# Fitting a nanobody to a HEAT repeat protein

How does a binder grip a helical surface where greasy side chains lie beside charged and polar ones? Covering nonpolar atoms releases water, but burying a charge without a partner costs energy. That is the problem at this site on a HEAT repeat domain-containing protein from Methanosarcinales.

Target sequence: MVEALINEDASVRKYAAMGLTQVSDKKAIKPLIHALDDEDIRVRKYAAKALGNIGEDVIEPLVKILENKDNFSKKRLLRAVVEALGFVGNSKAVDPLIRALSIKDVYVKKVAALALGKLNNPKVIKSLENCLNDENKQVKEAAKQSIDMIKRKKNY

Starting nanobody: QVQLVESGGGLVQAGGSLRLSCVVSGSVSNTILMGWYRQAPGKQRELVAAIISGGNTYYVDSVKGRFTISKDNAKKTVYLQMNSLKPEDTADYFCNLLMLTDGLISVWGQGTQVTVSS

The predicted pose of the binder on its target:
């Protein structure tokens, strides 16, 4: 079946991915994972959000992508996968996101640090504090923001 | 089976208006996108306007401010109100419905011709 997520028109792919953010259905996982490596950034961002909205069932397939050595040079894909794990928004994404802090890409590290802050899980504070020593200013700022967010919610 | 039937096309003078209707029949589930495409002779089919699940709308730049997409769920109908029509709007207009079932399924209408004369 011809899927809208493989349509030659990027606008069609983008709006299909956007529409899929409104459903939480496992049937969309495979086409959405394919869209994580789309040439169009908006398609990738909506696909990541849609996968996150499906929930924990996406964690294992996404972790497999991060662990596959054939993908280590595919920075576009790795960034989108980490974004998707961040959108999952539950404790099962914590360990994969902590491991993503070790990926040698500033944007991947930044997205992982910000995602960990939103999870509000005390397990992440040490990993984020280690990021305060990162050589890259954007990673340090993301870690600081996330630590502050976690501490703010606890202090009300 | 889901079927789409368009109506409302025709010949109109530049500056005029038309309202396209797309009646949806059959069992519809998990609608992702409802939209209007157009195809002028010798050109690729392009998305003109869409209602996306969650309520957001899209318009291609060339029709913004002139075209309005809407739906009536009770009548199972999608509309395209086309105002301030220009000769470059001349095309076949197709209704499209994208559904998530056992995959992503795209359903097309037969099309309705819009001709805008100078």
């Amino acid at each position: 079946m011809v899927e809208a997520l493989i349509n030659e028109d990027a606008s069609v792919r983008k709006y299909a991915a956007m529409g899929l953010t409104q459903v939480s259905d496992k049937k969309a996982i495979k086409p959405l994972i394919h869209a994580l490596d789309d040439e169009d950034i908006r398609v990738r961002k909506y696909a990541a959000k849609a996968l996150g909205n499906i929930g924990e069932d996406v964690i294992e397939p996404l972790v497999k992508i991060l662990e596959n050595k054939d993908n280590f040079s595919k920075k576009r894909l790795l960034r989108a996968v980490v974004e998707a794990l961040g959108f999952v928004g539950n404790s099962k994404a914590v360990d994969p996101l902590i491991r993503a802090l070790s990926i040698k890409d500033v944007y991947v590290k930044k997205v992982a640090a910000l995602a960990l802050g939103k999870l509000n899980n005390p397990k992440v504070i040490k990993s984020l504090e280690n990021c305060l020593n990162d050589e890259n200013k954007q990673v340090k700022e993301a870690a600081k923001q996330s630590i502050d967010m976690i501490k703010r919610k606890k202090n009300y | 089976q889901v079927q789409l039937v368009e109506s409302g096309g025709g010949l109109v003078q530049a500056g005029g208006s038309l309202r396209l209707s797309c009646v949806v029949s059959g069992s519809v589930s998990n609608t992702i996108l409802m939209g209007w495409y157009r195809q002028a002779p010798g050109k690729q089919r392009e998305l003109v306007a869409a209602i996306i699940s969650g309520g957001n709308t899209y318009y291609v730049d060339s029709v913004k401010g002139r075209f309005t997409i809407s739906k009536d769920n009770a009548k199972k109908t999608v509309y395209l109100q086309m105002n301030s029509l220009k000769p470059e709007d001349t095309a076949d207009y197709f209704c499209n419905l994208l559904m998530l079932t056992d995959g992503l399924i795209s359903v097309w209408g037969q099309g309705t011709q819009v001709t805008v004369s100078s």

All structures and binding effects here are computed, not measured. Residues are numbered sequentially along each chain, without an antibody numbering scheme. Each variant is compared with the template, the best design so far.

## 1. L98P

What does L98P do to affinity for the target? It is predicted to lower it. In the binder's CDR3, L98 rests against target A4 and A16. The variant has no reliable pose, but proline's shorter reach and constrained backbone could both disturb that fit.

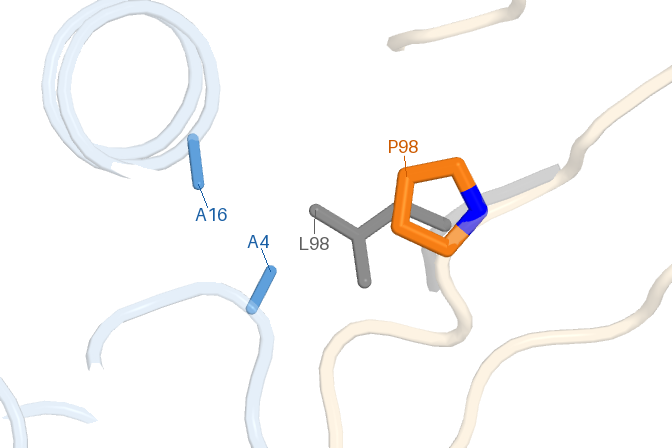
L98P laid onto the template's pose near target A4 and A16, with the old side chain gray, the new one orange and target residues blue. Dashes in these pictures mark polar contacts in a single prediction; some don't hold up in repeat predictions, and the text doesn't count them.

## 2. I32D

Does I32D improve binding? No, predicted binding gets worse. I32, in CDR1, covers a nonpolar patch of target A16, G19, L20 and V23. The model cannot place the variant confidently, and aspartate would probably lose water there without finding a countercharge.

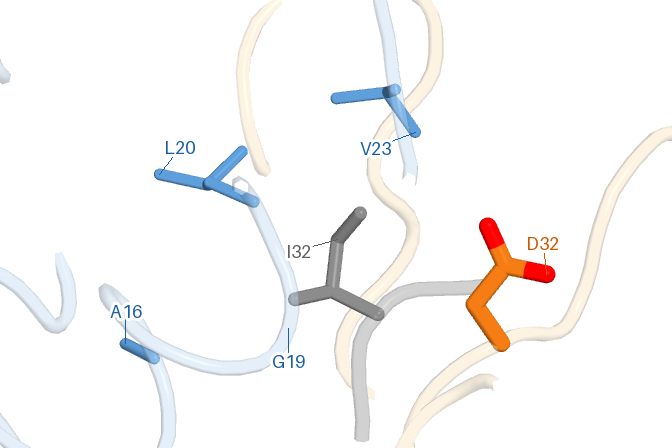
I32D laid onto the template's pose near target A16, G19, L20 and V23.

## 3. N56Y

Would ordering N56Y give me a better binder? No, the prediction is an equivalent one. In CDR2, N56 only grazes target M18, whereas tyrosine lies against it. Binder S53 meanwhile loses its packing with target Q22, perhaps cancelling the gain. The template stays.

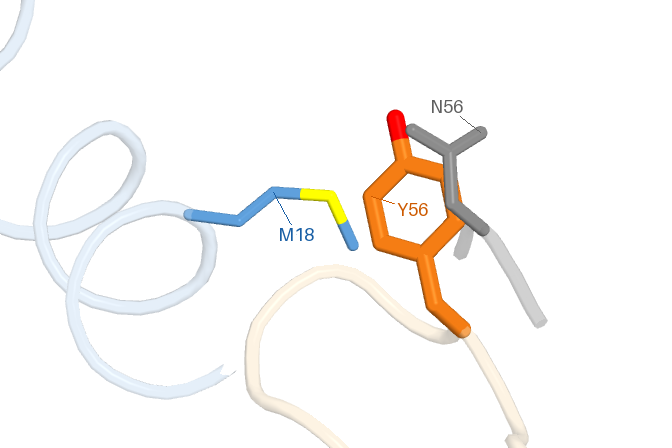
N56Y beside target M18.

## 4. I52L

How does I52L affect affinity? Predicted affinity holds steady. I52, in CDR2, sits against target Y15 and M18. Leucine is equally large and greasy, which may explain the tolerance, though the variant's pose is uncertain. The template keeps isoleucine.

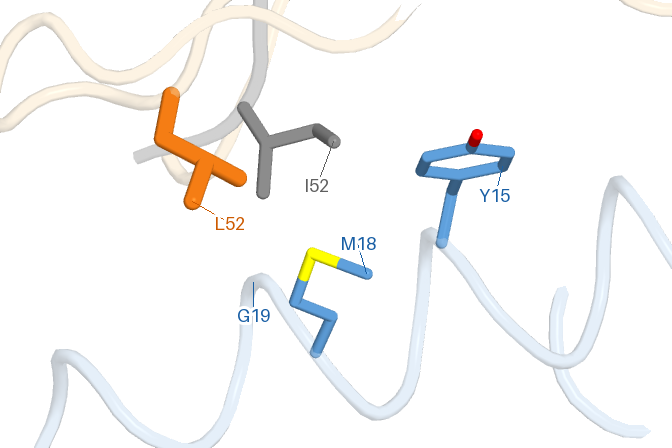
I52L beside target Y15, M18 and G19.

## 5. L98K

Does L98K strengthen binding? No, it is expected to weaken it. No dependable pose emerges, but target A4 and A16, which leucine touches, offer only methyl groups to lysine's charge. Together with the proline result, this suggests that the position prefers a nonpolar side chain with some reach.

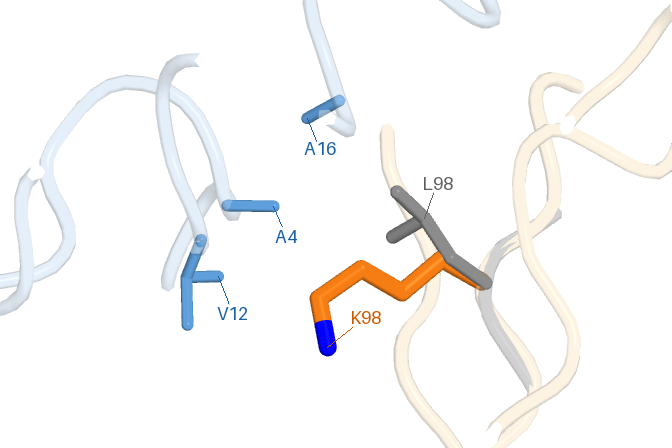
L98K laid onto the template's pose near target A4, V12 and A16.

## 6. S53L

Would S53L give me a better binder? Yes, by prediction. In CDR2, S53 hydrogen-bonds to the backbone of target G19 and leans on Q22. Leucine keeps the Q22 contact but gives up the bond, and binder I32 loses target V23. Covering more of glutamine's carbon chain may outweigh a bond that water could also supply. S53L joins the template.

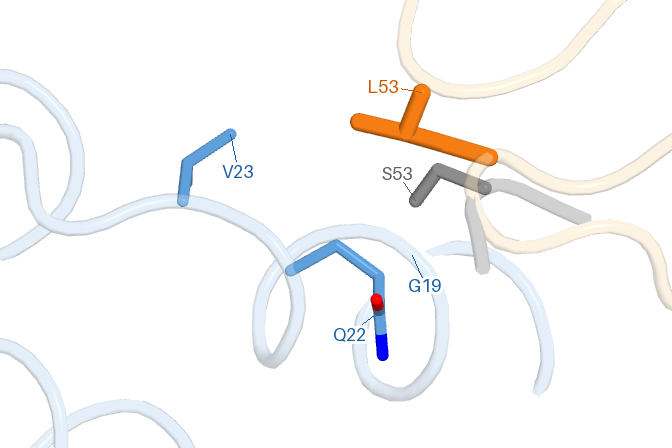
S53L beside target G19, Q22 and V23.

## 7. L53F

What does L53F do to affinity? It lowers the computed affinity. Leucine lies against target Q22, while the phenylalanine variant has no convincing pose. Both are hydrophobic, so the rigid, larger ring may be the wrong shape for this spot.

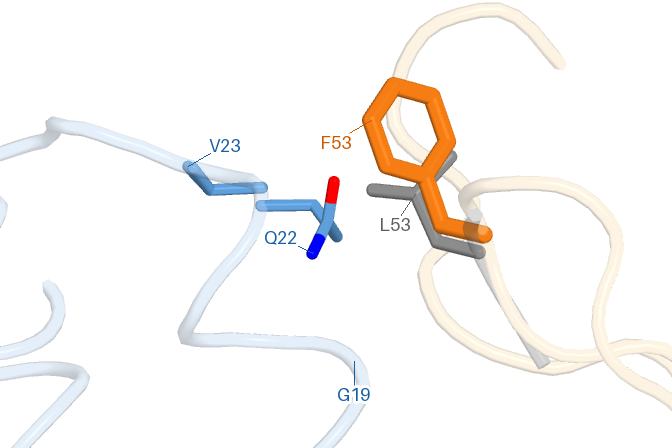
L53F beside target G19, Q22 and V23.

## 8. L33P

Does L33P improve binding? No, predicted binding is far worse. L33, in CDR1, presses on the ring of target Y15. The variant cannot be placed reliably. Proline shortens the side chain and removes the backbone NH, so it may spoil both the contact and the local fold.

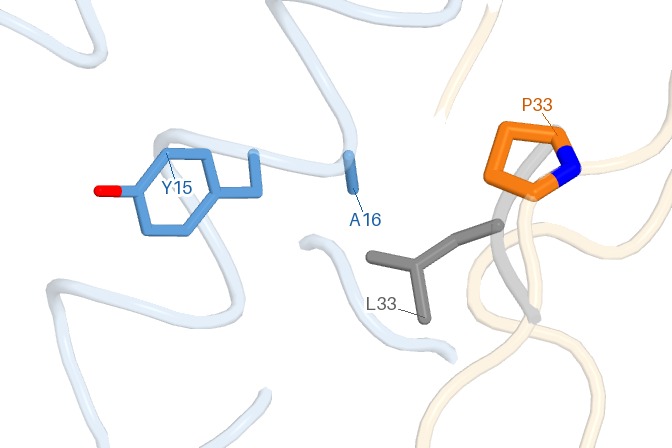
L33P laid onto the template's pose near target Y15 and A16.

## 9. L104Y

Would ordering L104Y give me a better binder? No, a far worse one is predicted. L104, in CDR3, nestles against target L5 and L20. The variant's pose is unresolved, but a broad ring tipped with a hydroxyl plausibly fits poorly between these leucines.

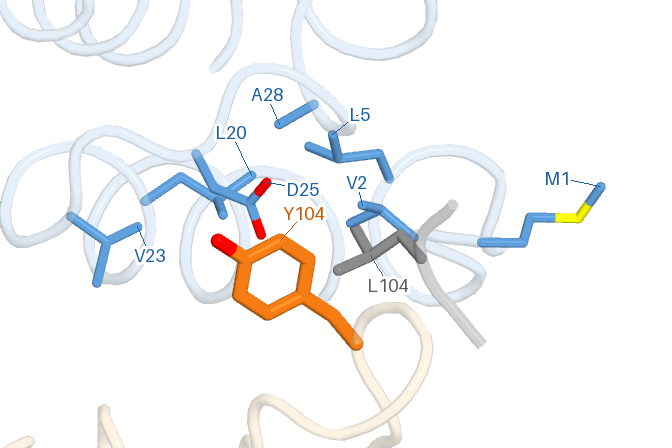
L104Y amid target M1, V2, L5, L20, V23, D25 and A28.

## 10. L104I

What happens to affinity with L104I? It is predicted to fall. Isoleucine keeps target L5 and L20 and adds A4 and P31. Elsewhere, binder L47 gains target Y15 and binder I32 loses G19. The extra contacts do not explain the decline; branching closer to the backbone may make for a less comfortable fit.

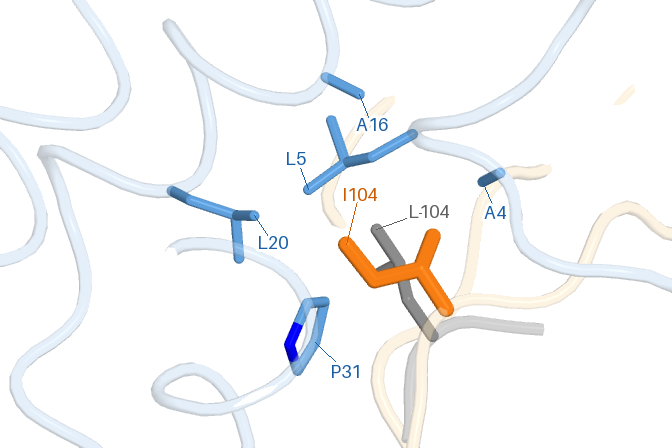
L104I amid target A4, L5, A16, L20 and P31.

## 11. L33G

Does L33G help binding? No, modelled binding gets worse. Leucine's packing against target Y15 gives way to a backbone hydrogen bond. Binder M34 also bonds to Y15 through its backbone, and binder L47 and A50 close in on the ring. However, binder Y58 loses Y15, while binder L98 and L100 lose target A4 and K27, respectively. The rearrangement apparently cannot replace leucine's cover.

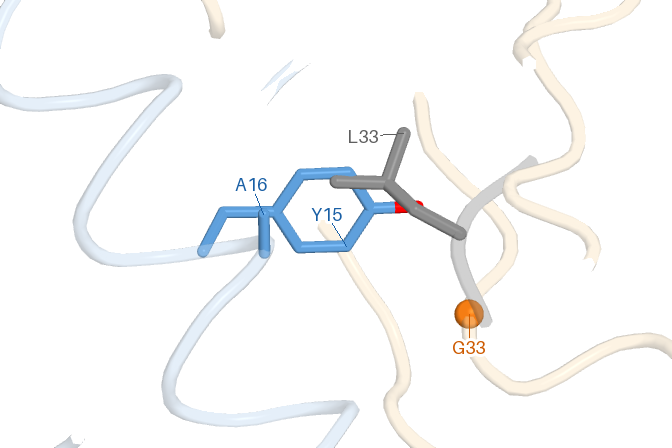
L33G beside target Y15 and A16.

## 12. Y58V

Would Y58V give me a better binder? Yes, the model predicts so. In CDR2, Y58 touches target S11 and Y15. Valine keeps only Y15, and binder framework residue L47 now meets that ring too. A smaller side chain may let Y15 settle in better, although the L47 contact also appears in weaker variants. Y58V joins S53L in the template.

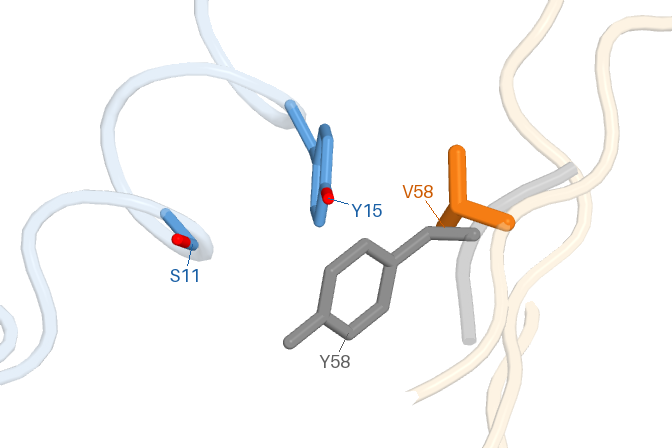
Y58V beside target S11 and Y15.

## 13. I52E

What does I52E do to affinity? It sharply lowers the predicted affinity. The variant has no trustworthy pose, but glutamate would bring a charge to where isoleucine covers target Y15 and M18. Since leucine is tolerated, nonpolar character seems to matter more here than exact branching.

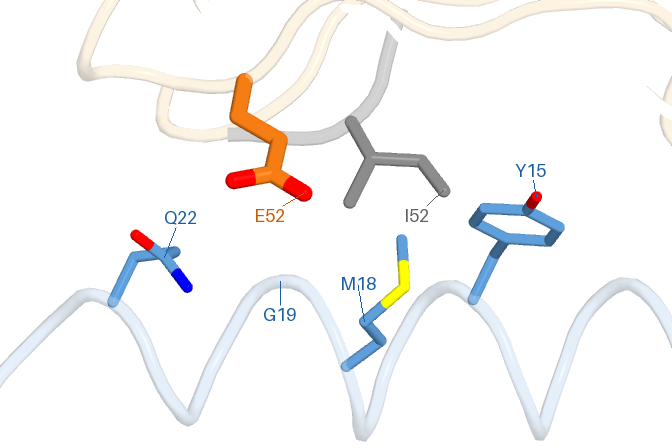
I52E beside target Y15, M18, G19 and Q22.

## 14. S106T

Does S106T improve binding? No, it is predicted to make it worse. S106, in CDR3, just brushes target E3, and threonine instead brushes V2 and A4. Such faint contacts do not account for the loss.

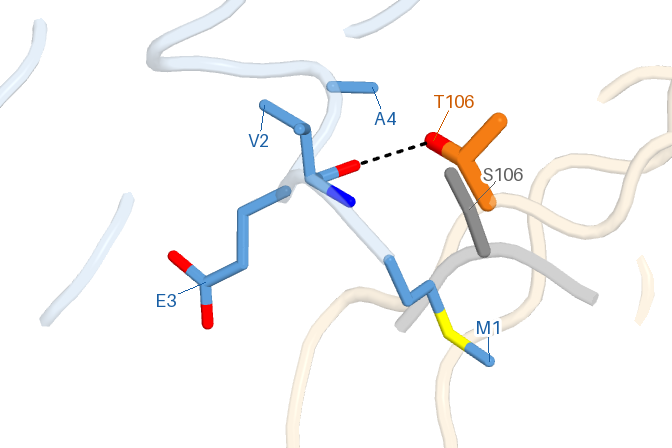
S106T near target M1, V2, E3 and A4.

## 15. L104V

Would ordering L104V give me a better binder? No, the computed result is far worse. In this template, L104 contacts target L5, L20 and P31. Valine, whose pose is uncertain, is shorter and branches early. With tyrosine and isoleucine also faring worse, the site appears to favor both leucine's length and its shape.

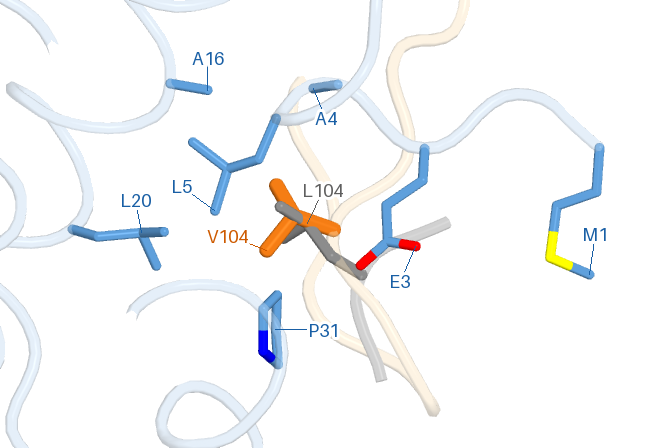
L104V amid target M1, E3, A4, L5, A16, L20 and P31.

## 16. S106N

What does S106N do to affinity? It is predicted to raise it. Serine's light touch on target E3 disappears, and asparagine makes no lasting contact of its own. Binder I32 and L33, however, both gain packing on target A16, so the benefit may come indirectly from how the binder sits. S106N enters the template.

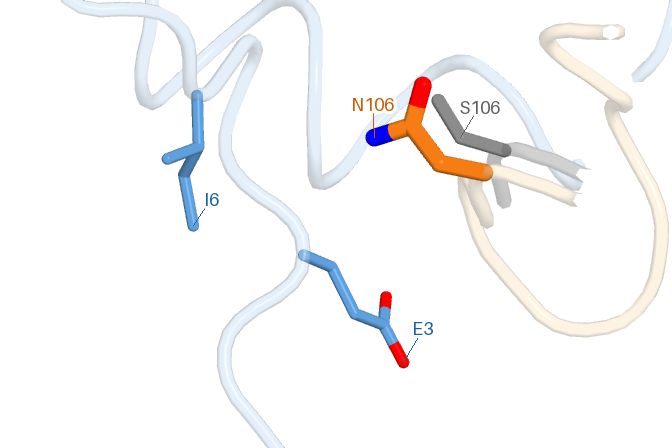
S106N near target E3 and I6.

## What this target wants

The best design is S53L+Y58V+S106N. It has a confidently modelled interface and is predicted to bind far better than the starting nanobody.

Final sequence: QVQLVESGGGLVQAGGSLRLSCVVSGSVSNTILMGWYRQAPGKQRELVAAIILGGNTVYVDSVKGRFTISKDNAKKTVYLQMNSLKPEDTADYFCNLLMLTDGLINVWGQGTQVTVSS

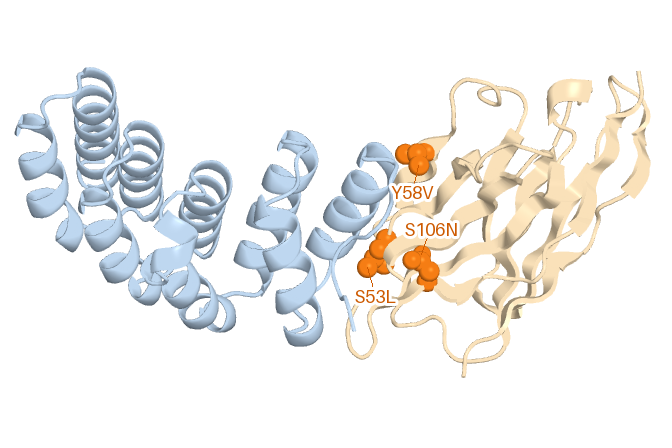
The final complex, with the target pale blue, the binder pale orange and side chains that differ from the start as orange spheres.

The predictions favor an interface carried by medium-sized aliphatic side chains. Binder L33, L47, I52 and V58 gather around target Y15, while binder I32, L33 and L98 cover A16. Binder L53 lies on target G19 and Q22, and binder L104 fits against L5, L20 and P31. Binder L100 meets target D25, K27 and A28, though neither it nor L47 is tested by an edit.

Among the options tried, the model prefers leucine at binder positions 33, 53, 98 and 104, isoleucine at 32, either of the two at 52, and compact valine at 58. At the edge, it favors asparagine over serine or threonine at 106 and gains nothing from tyrosine at 56. It disfavors the charges tried at 32, 52 and 98, proline at 33 or 98, glycine at 33, the aromatic rings tried at 53 and 104, and even leucine's close relatives at 104.